The target, an ATP-binding protein or possibly one domain of it: MPVGFAAREEASDHLHLAVVDGGVGLRGSLSLNPRYRGVSTAEALELILVEGASRFDEPGRGGSLKRIREVALRNSGKFYVRSLDGVFFQEDVEWQVGRSFFFPGVQISIRLPKRLFLDGAPGEG

The starting binder, a nanobody of 126 residues: QVQLVESGGGLVQAGGSLRLSCAVSGRTSDINLVGWFRQAPGKEREFVAGIRWDGIVTYVADSAKGRFTISRDNAKNSVYLQMDSLKPEDTALYYCAAILLGGLYNRYKPSSYDYWGQGTQVTVSS

Predicted structure:
């Protein structure tokens, strides 16, 4: 039976969110869509995180991890995913993907500047 | 070691089509992804399209989406870039390049590509 965990950690000047899932991993979940059967783990991470692919083909469904990565990108944060034998990481505007030591399930770690959450509504007008 | 040889470039009128070929040889089992880049005079090389060596997944840059198609012929170890509805801004030297299995990479970054062809010129006239 797969098990999912979520945790967050707050440091003095940044917020750190981590999510851990002991399930089939991101490639396993993506492979429920027949269009993506046979892809490698690194490829699955790219498809999910950069292209917004999911087990669903319907427009507007899926893509939440891509959205989270984009929030980190816009805020000079860090974004890290490890799943099965794949890893994806992004710092600032650069990302890389590839092979890593096996991790059963999914680990997602996000680090954002705390200032983004402590500022009130910006004085737009 | 992997060798890549481009062909199919040439002069074409705007709105026309060209098909570029990339002949891939050597230790092709080590290949992760083959990509096409282009470089216009005075500009940096930019990603145009890519295909996983297993042929399942393809990528096309936003500037080429809907106009360019990438495909692979497993029997010939060749990768093709079909370019339709060509525009003068597509004029560039086109390169194919390969990323090998095993490393970290970013498909948009030329520095991630381990092997490069010599390039084939595409010129689109008004």
């Amino acid at each position: 039976m797969p098990v999912g965990f979520a945790a967050r950690e707050e440091a003095s000047d940044h917020l750190h969110l981590a999510v851990v899932d002991g399930g089939v991993g991101l490639r396993g979940s993506l492979s429920l869509n027949p269009r993506y059967r046979g892809v490698s783990t690194a490829e699955a991470l790219e498809l999910i995180l950069v292209e917004g692919a999911s087990r669903f083909d319907e427009p507007g469904r899926g893509g939440s991890l891509k959205r989270i990565r984009e929030v980190a990108l816009r805020n000079s944060g860090k974004f890290y995913v490890r799943s099965l034998d794949g890893v994806f990481f992004q710092e600032d505007v650069e990302w890389q993907v590839g092979r890593s030591f096996f991790f059963p399930g999914v680990q997602i770690s996000i680090r954002l500047p705390k200032r983004l959450f402590l500022d009130g509504a910006p004085g737009e007008g | 070691q992997v060798q890549l040889v481009e062909s199919g470039g040439g002069l074409v009128q705007a709105g026309g089509s060209l098909r570029l070929s990339c002949a891939v040889s050597g230790r092709t089992s080590d290949i992760n992804l083959v990509g096409w880049f282009r470089q216009a005079p005075g500009k940096e090389r930019e990603f145009v399209a890519g295909i996983r060596w297993d042929g399942i997944v393809t990528y096309v840059a936003d500037s080429a989406k809907g106009r360019f198609t990438i495909s692979r012929d497993n029997a010939k170890n060749s990768v093709y870039l079909q370019m339709d509805s060509l525009k003068p801004e597509d004029t560039a030297l086109y390169y194919c390049a390969a990323i090998l299995l095993g490393g970290l990479y970013n498909r948009y970054k030329p520095s991630s590509y381990d092997y490069w062809g010599q390039g084939t010129q595409v010129t689109v006239s008004s």

The site is built from helical residues, including Glu43, Glu46, Leu47 and Glu51, strand residues, including Phe89 and Gln96 to Gly98, and a loop bearing Glu94 and Trp95. Residues are numbered sequentially along each chain, with no antibody numbering scheme. Every structure and binding outcome here is a computed prediction, and none has been measured.

The nanobody's CDR2 faces the helical part, with Arg52 and Asp54 near target Glu43, and Val57 and Tyr59 against target Leu47. CDR3 runs along the strand and loop through Leu104 to Lys109, while its Arg107 forms salt bridges with target Glu46 and Glu51. Each mutant is made from the working design, the best so far, and compared with it.

Due to K109Y, the interaction is predicted to be severely undermined. Binder Lys109 forms a salt bridge with target Glu94, and tyrosine replaces that flexible, charged side chain with a rigid, neutral ring. The model cannot place the mutant with confidence, so either the lost charge or the added bulk could be responsible. The working design keeps its lysine.

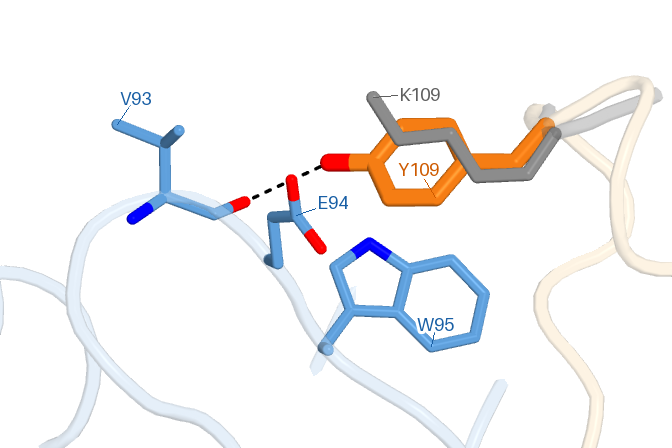
K109Y beside target Val93, Glu94 and Trp95, with the old side chain gray, the new one orange and the target's residues blue. Throughout, dashed lines are the polar contacts of just the one model drawn; the text goes by what most predictions agree on, which may be fewer bonds.

The modelled interaction between the target and the L104V/Y105W mutant suffers badly. Binder Leu104 rests on target Phe89, Gln96 and Gly98. Tyr105 hydrogen-bonds to target Glu46 and lies against Val97, to which it also makes a backbone-to-backbone hydrogen bond. Valine shortens the first side chain and tryptophan enlarges the second, but no reliable structure emerges to show which matters. Both are discarded.

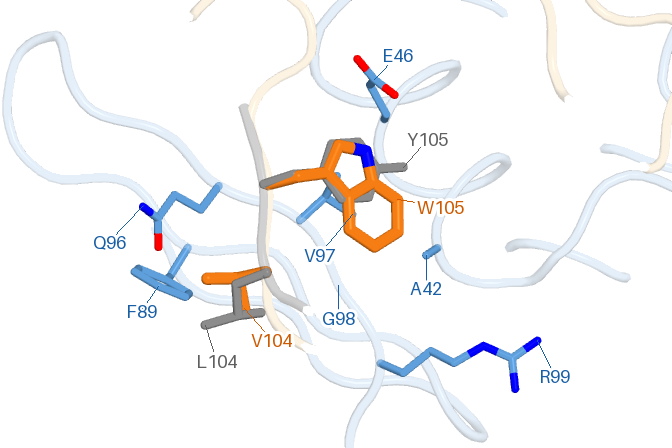
L104V and Y105W with target Ala42, Glu46, Phe89 and Gln96 to Arg99.

Predicted binding after R52T and L104F is on par with that of the working design. Binder Thr52 still touches target Glu43 but gives up the arginine's salt bridges to Glu43 and Glu46. Phe104 keeps the leucine's partners and adds target Val87 and Val97. A gain in hydrophobic packing may offset a loss of charge pairing, or both changes may matter little. The working design is unchanged.

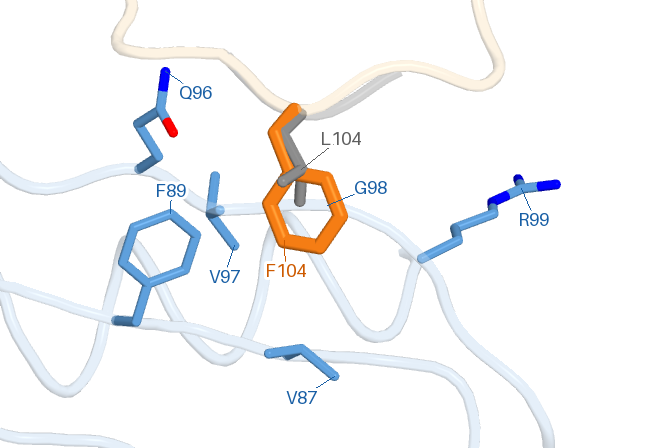
L104F against target Val87, Phe89 and Gln96 to Arg99.

Due to R52Y and G103A, the computed interaction is greatly weakened. Tyrosine puts a bulky ring where binder Arg52 pairs with target Glu43 and Glu46. Gly103 only grazes target Val97 and Gly98, but glycine permits backbone shapes that alanine disfavors. Crowding or a distorted CDR3 are both plausible, and without a trustworthy pose they cannot be told apart. Neither substitution is kept.

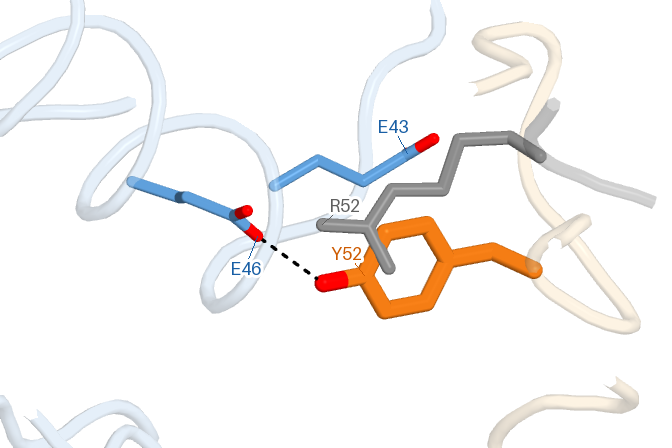
R52Y near target Glu43 and Glu46.

The interaction between the target and the D54V/Y105M mutant is predicted to suffer heavily. Valine removes the negative charge of binder Asp54 from beside target Glu43, which should relieve repulsion. Methionine, however, lacks the ring and hydroxyl that Tyr105 presents to target Val97 and Glu46. The model finds no convincing arrangement, and the pair is dropped with the cause unresolved.

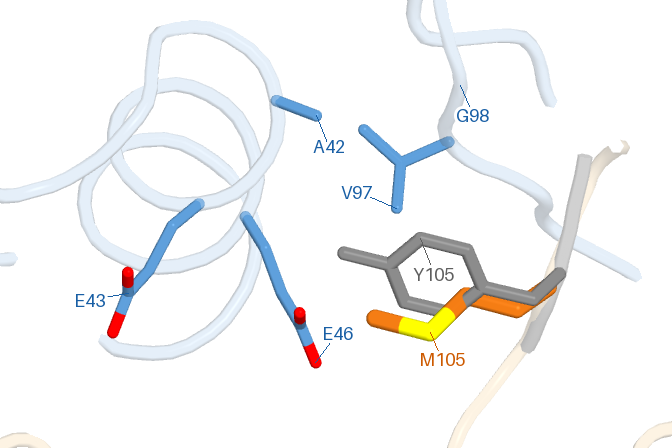
Y105M among target Ala42, Glu43, Glu46, Val97 and Gly98.

Modelled binding after Y59R and Y105L is far worse than that of the working design. Binder Tyr59 leans on target Leu47 and Glu51, so arginine might suit the glutamate while covering the leucine less well. Leu105 would again remove the ring from target Val97. No dependable pose results, and neither is retained. Suspicion grows around position 105, although each replacement there has come with another substitution.

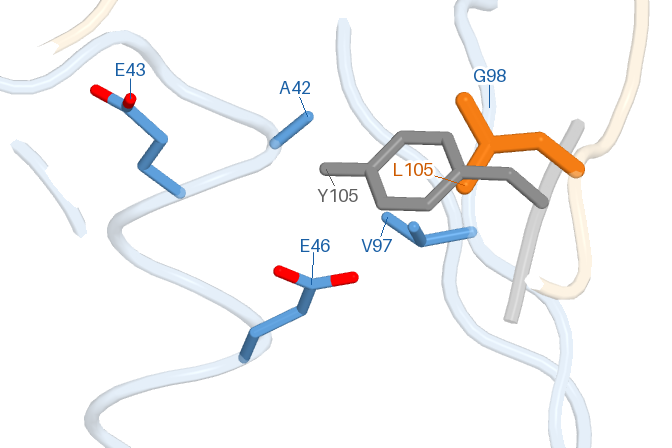
Y105L among target Ala42, Glu43, Glu46, Val97 and Gly98.

Due to R52S and Y108R, the predicted interaction is reinforced. Binder Arg108 lies against target Trp95, as the tyrosine did, and adds a salt bridge to Glu51. Arginine suits such a spot because its flat, charged tip can cover an aromatic ring or pair with an acid. Ser52 loses the old salt bridges and hardly reaches target Glu43. Elsewhere, binder Val57 picks up target Val39, and Tyr105 loses its hydrogen bond to Glu46. Credit cannot be divided here, but the Arg52 salt bridges are evidently dispensable in this combination. The mutant becomes the working design.

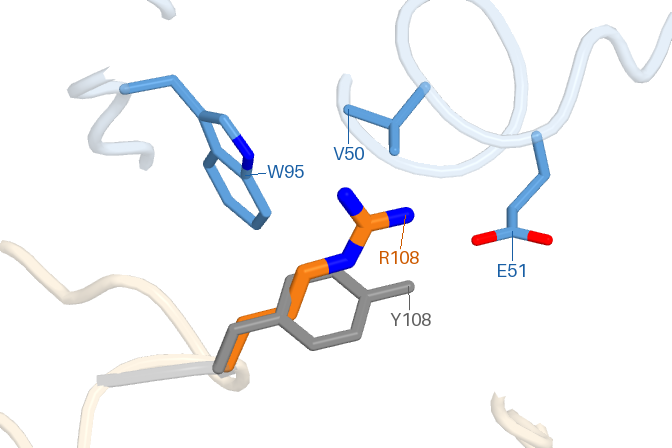
Y108R beside target Val50, Glu51 and Trp95.

The computed interaction between the target and the D54S/L104F mutant benefits. Binder Ser54 makes no lasting contact, but it removes the like charge near target Glu43. Leu104 by now touches only target Gln96 and Gly98, whereas Phe104 also spreads over Val87, Phe89 and Val97. A broad ring is a natural match for this largely nonpolar surface. Binder Arg107 also gains packing on target Trp95, and Lys109 on Glu94. Reduced repulsion and fuller coverage may both contribute, and both substitutions are carried forward.

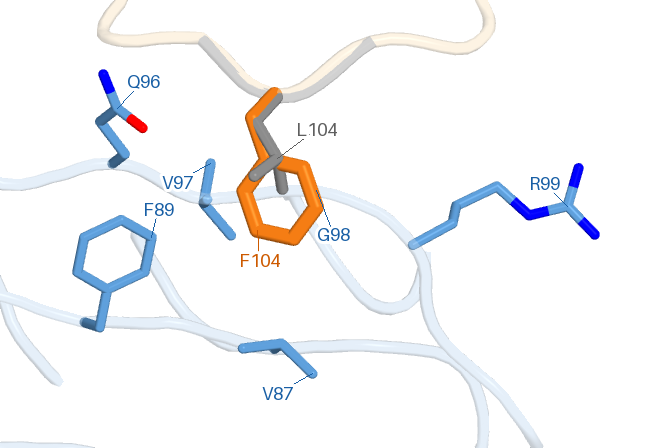
L104F over target Val87, Phe89 and Gln96 to Arg99.

Binding after I56L and Y105L is predicted to be much worse than that of the working design. Binder Ile56 sits on target Gly38, and leucine shifts its branch point. Tyr105 still packs on target Val97 and bonds to its backbone. Leucine could in principle keep that backbone bond, yet the complex cannot be modelled with confidence. With the Glu46 hydrogen bond already gone, the tyrosine's shape may be what counts, though I56L could share the blame. Both are rejected.

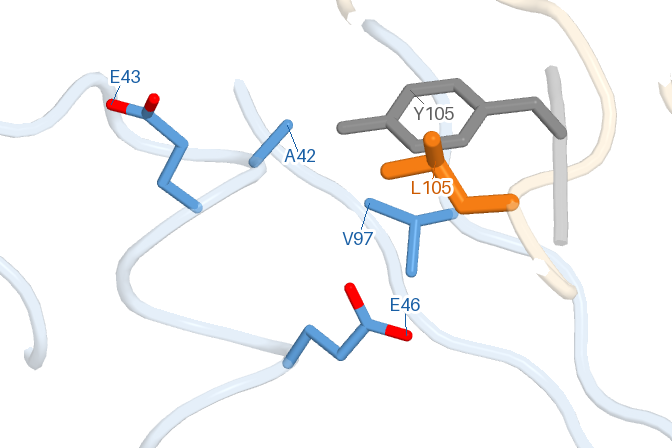
Y105L near target Ala42, Glu43, Glu46 and Val97.

Due to R108G, the modelled interaction is undermined. Binder Arg108 pairs with target Glu51 and covers Trp95, while glycine keeps no steady hold on the target and may also loosen the loop. This lone substitution supports the value of the side chain at 108, and arginine stays.

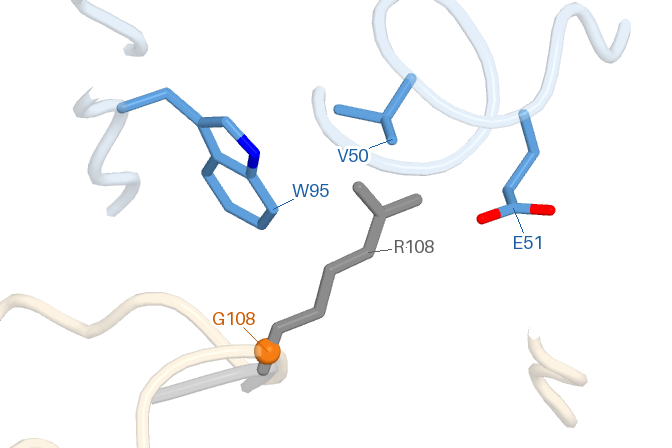
R108G beside target Val50, Glu51 and Trp95.

The predicted interaction between the target and the V57K mutant suffers severely. Binder Val57 nestles against target Val39, Glu43 and Leu47. Lysine might seem attractive near a glutamate, but it brings a long, charged chain to a spot flanked by hydrophobic residues. That mismatch is the likely cause, although there is no credible pose to confirm it. Valine is retained.

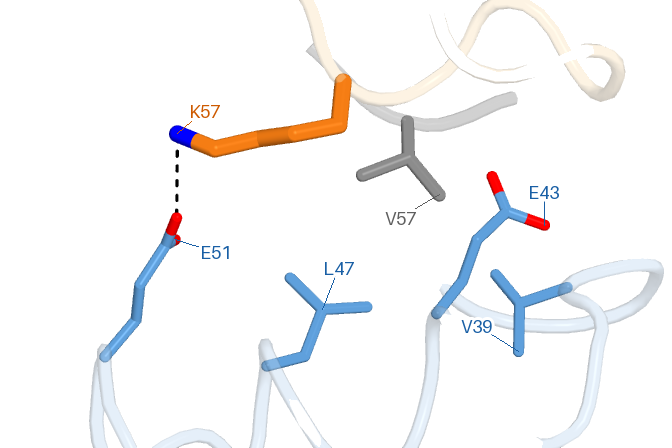
V57K among target Val39, Glu43, Leu47 and Glu51.

Computed binding after K109L is better than that of the working design. At this stage, binder Lys109 packs against target Glu94 without its original salt bridge, and leucine preserves that packing. The contacts alone do not explain the gain. One possibility is that leucine covers the glutamate's carbon stem with less flexibility to lose and no charge to strip of water. Leu109 joins the working design.

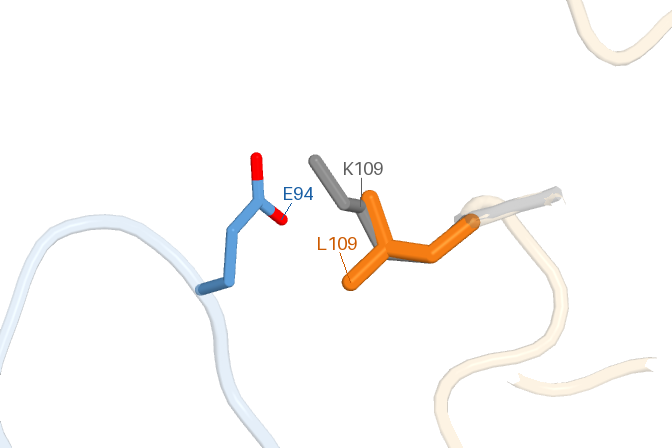
K109L next to target Glu94.

Due to L109Y, the interaction is predicted to be weakened. Binder Tyr109 packs on target Glu94, as leucine does, and even adds a hydrogen bond to it, so the contacts give no reason for the decline. Tyrosine has now lost to both lysine and leucine here, which suggests that its large, rigid ring fits poorly. Leucine stays.

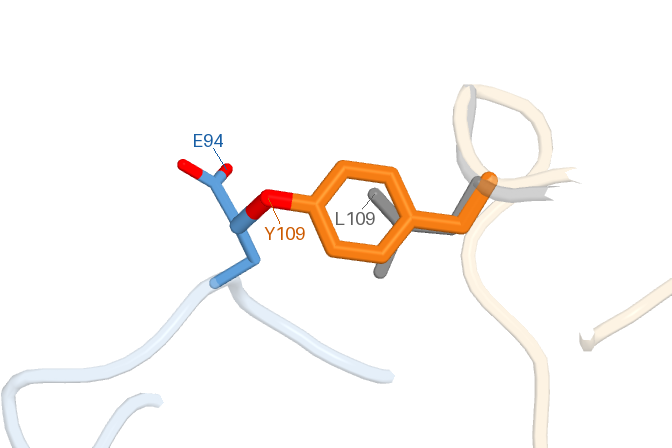
L109Y next to target Glu94.

The modelled interaction between the target and the N32V/N106H mutant suffers greatly. Binder Asn32, in CDR1, only brushes target Glu43. Asn106 is much more engaged, hydrogen-bonding to target Glu94 and the backbone of Trp95 while packing on that tryptophan. Histidine may be unable to reproduce the small amide's geometry, but no reliable pose is found, and an effect of Val32 cannot be excluded. Both asparagines remain.

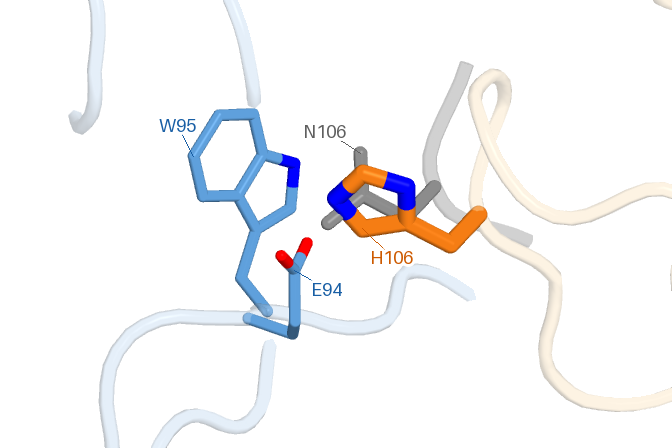
N106H beside target Glu94 and Trp95.

Predicted binding after R108A and L109K is worse than that of the working design. Binder Arg108 at this point packs on target Trp95 without the Glu51 salt bridge, and alanine loses that contact. Lys109 trades the leucine's packing for a salt bridge to target Glu94, while binder Asn106 loses its hydrogen bond to the same glutamate. The lysine may be competing with the asparagine. The result agrees with the earlier single substitutions at both positions, and neither change is kept.

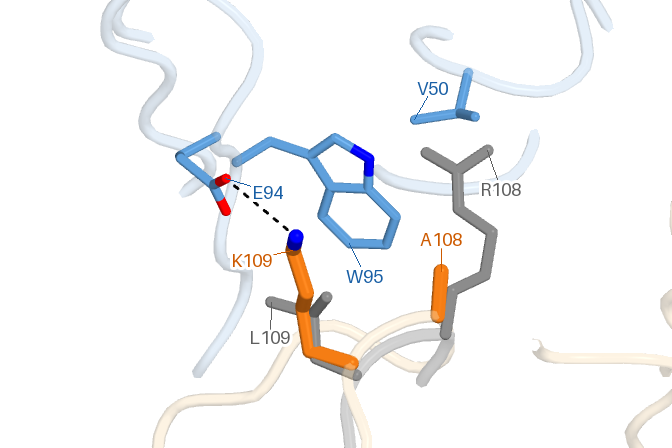
R108A and L109K near target Val50, Glu94 and Trp95.

The best design overall carries R52S, D54S, L104F, Y108R and K109L. It is predicted to bind far better than the starting nanobody, with moderate confidence in the modelled interface.

Its sequence: QVQLVESGGGLVQAGGSLRLSCAVSGRTSDINLVGWFRQAPGKEREFVAGISWSGIVTYVADSAKGRFTISRDNAKNSVYLQMDSLKPEDTALYYCAAILLGGFYNRRLPSSYDYWGQGTQVTVSS

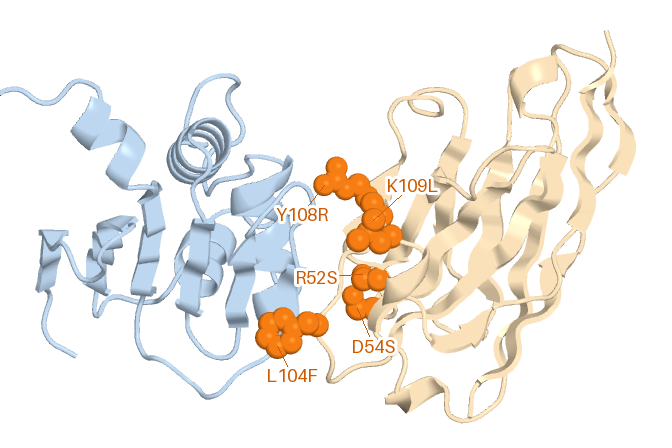
The whole final complex, with the target pale blue, the binder pale orange and the side chains that differ from the start as orange spheres.

Against this target, the predictions favor a CDR3 that fits closely along the strand and its neighboring loop. Binder Phe104 covers target Val87, Phe89, Val97 and Gly98, though its benefit is never tested alone. Tyr105 packs on target Ala42 and Val97 and bonds to the Val97 backbone, and every mutant replacing it fares far worse, always with a second substitution present. Asn106 supplies hydrogen bonds to target Glu94 and Trp95. Position 108 favors a long side chain, here arginine, over target Trp95, and position 109 favors leucine against Glu94.

On the helical side, the predicted interface relies on binder Arg107, never varied, to pair with target Glu46 and Glu51, while Tyr59 ends up hydrogen-bonded to Glu46. Compact hydrophobic residues fill the rest, with Ile56 on target Gly38 and Val57 on Val39 and Leu47. Small, neutral serines are accommodated at 52 and 54. The predictions argue against lysine at 57, tyrosine at 109 and stripping the side chain from 108. Although the site is rich in glutamates, an extra salt bridge or hydrogen bond does not reliably improve modelled binding, and the fit of the side chain appears to matter at least as much.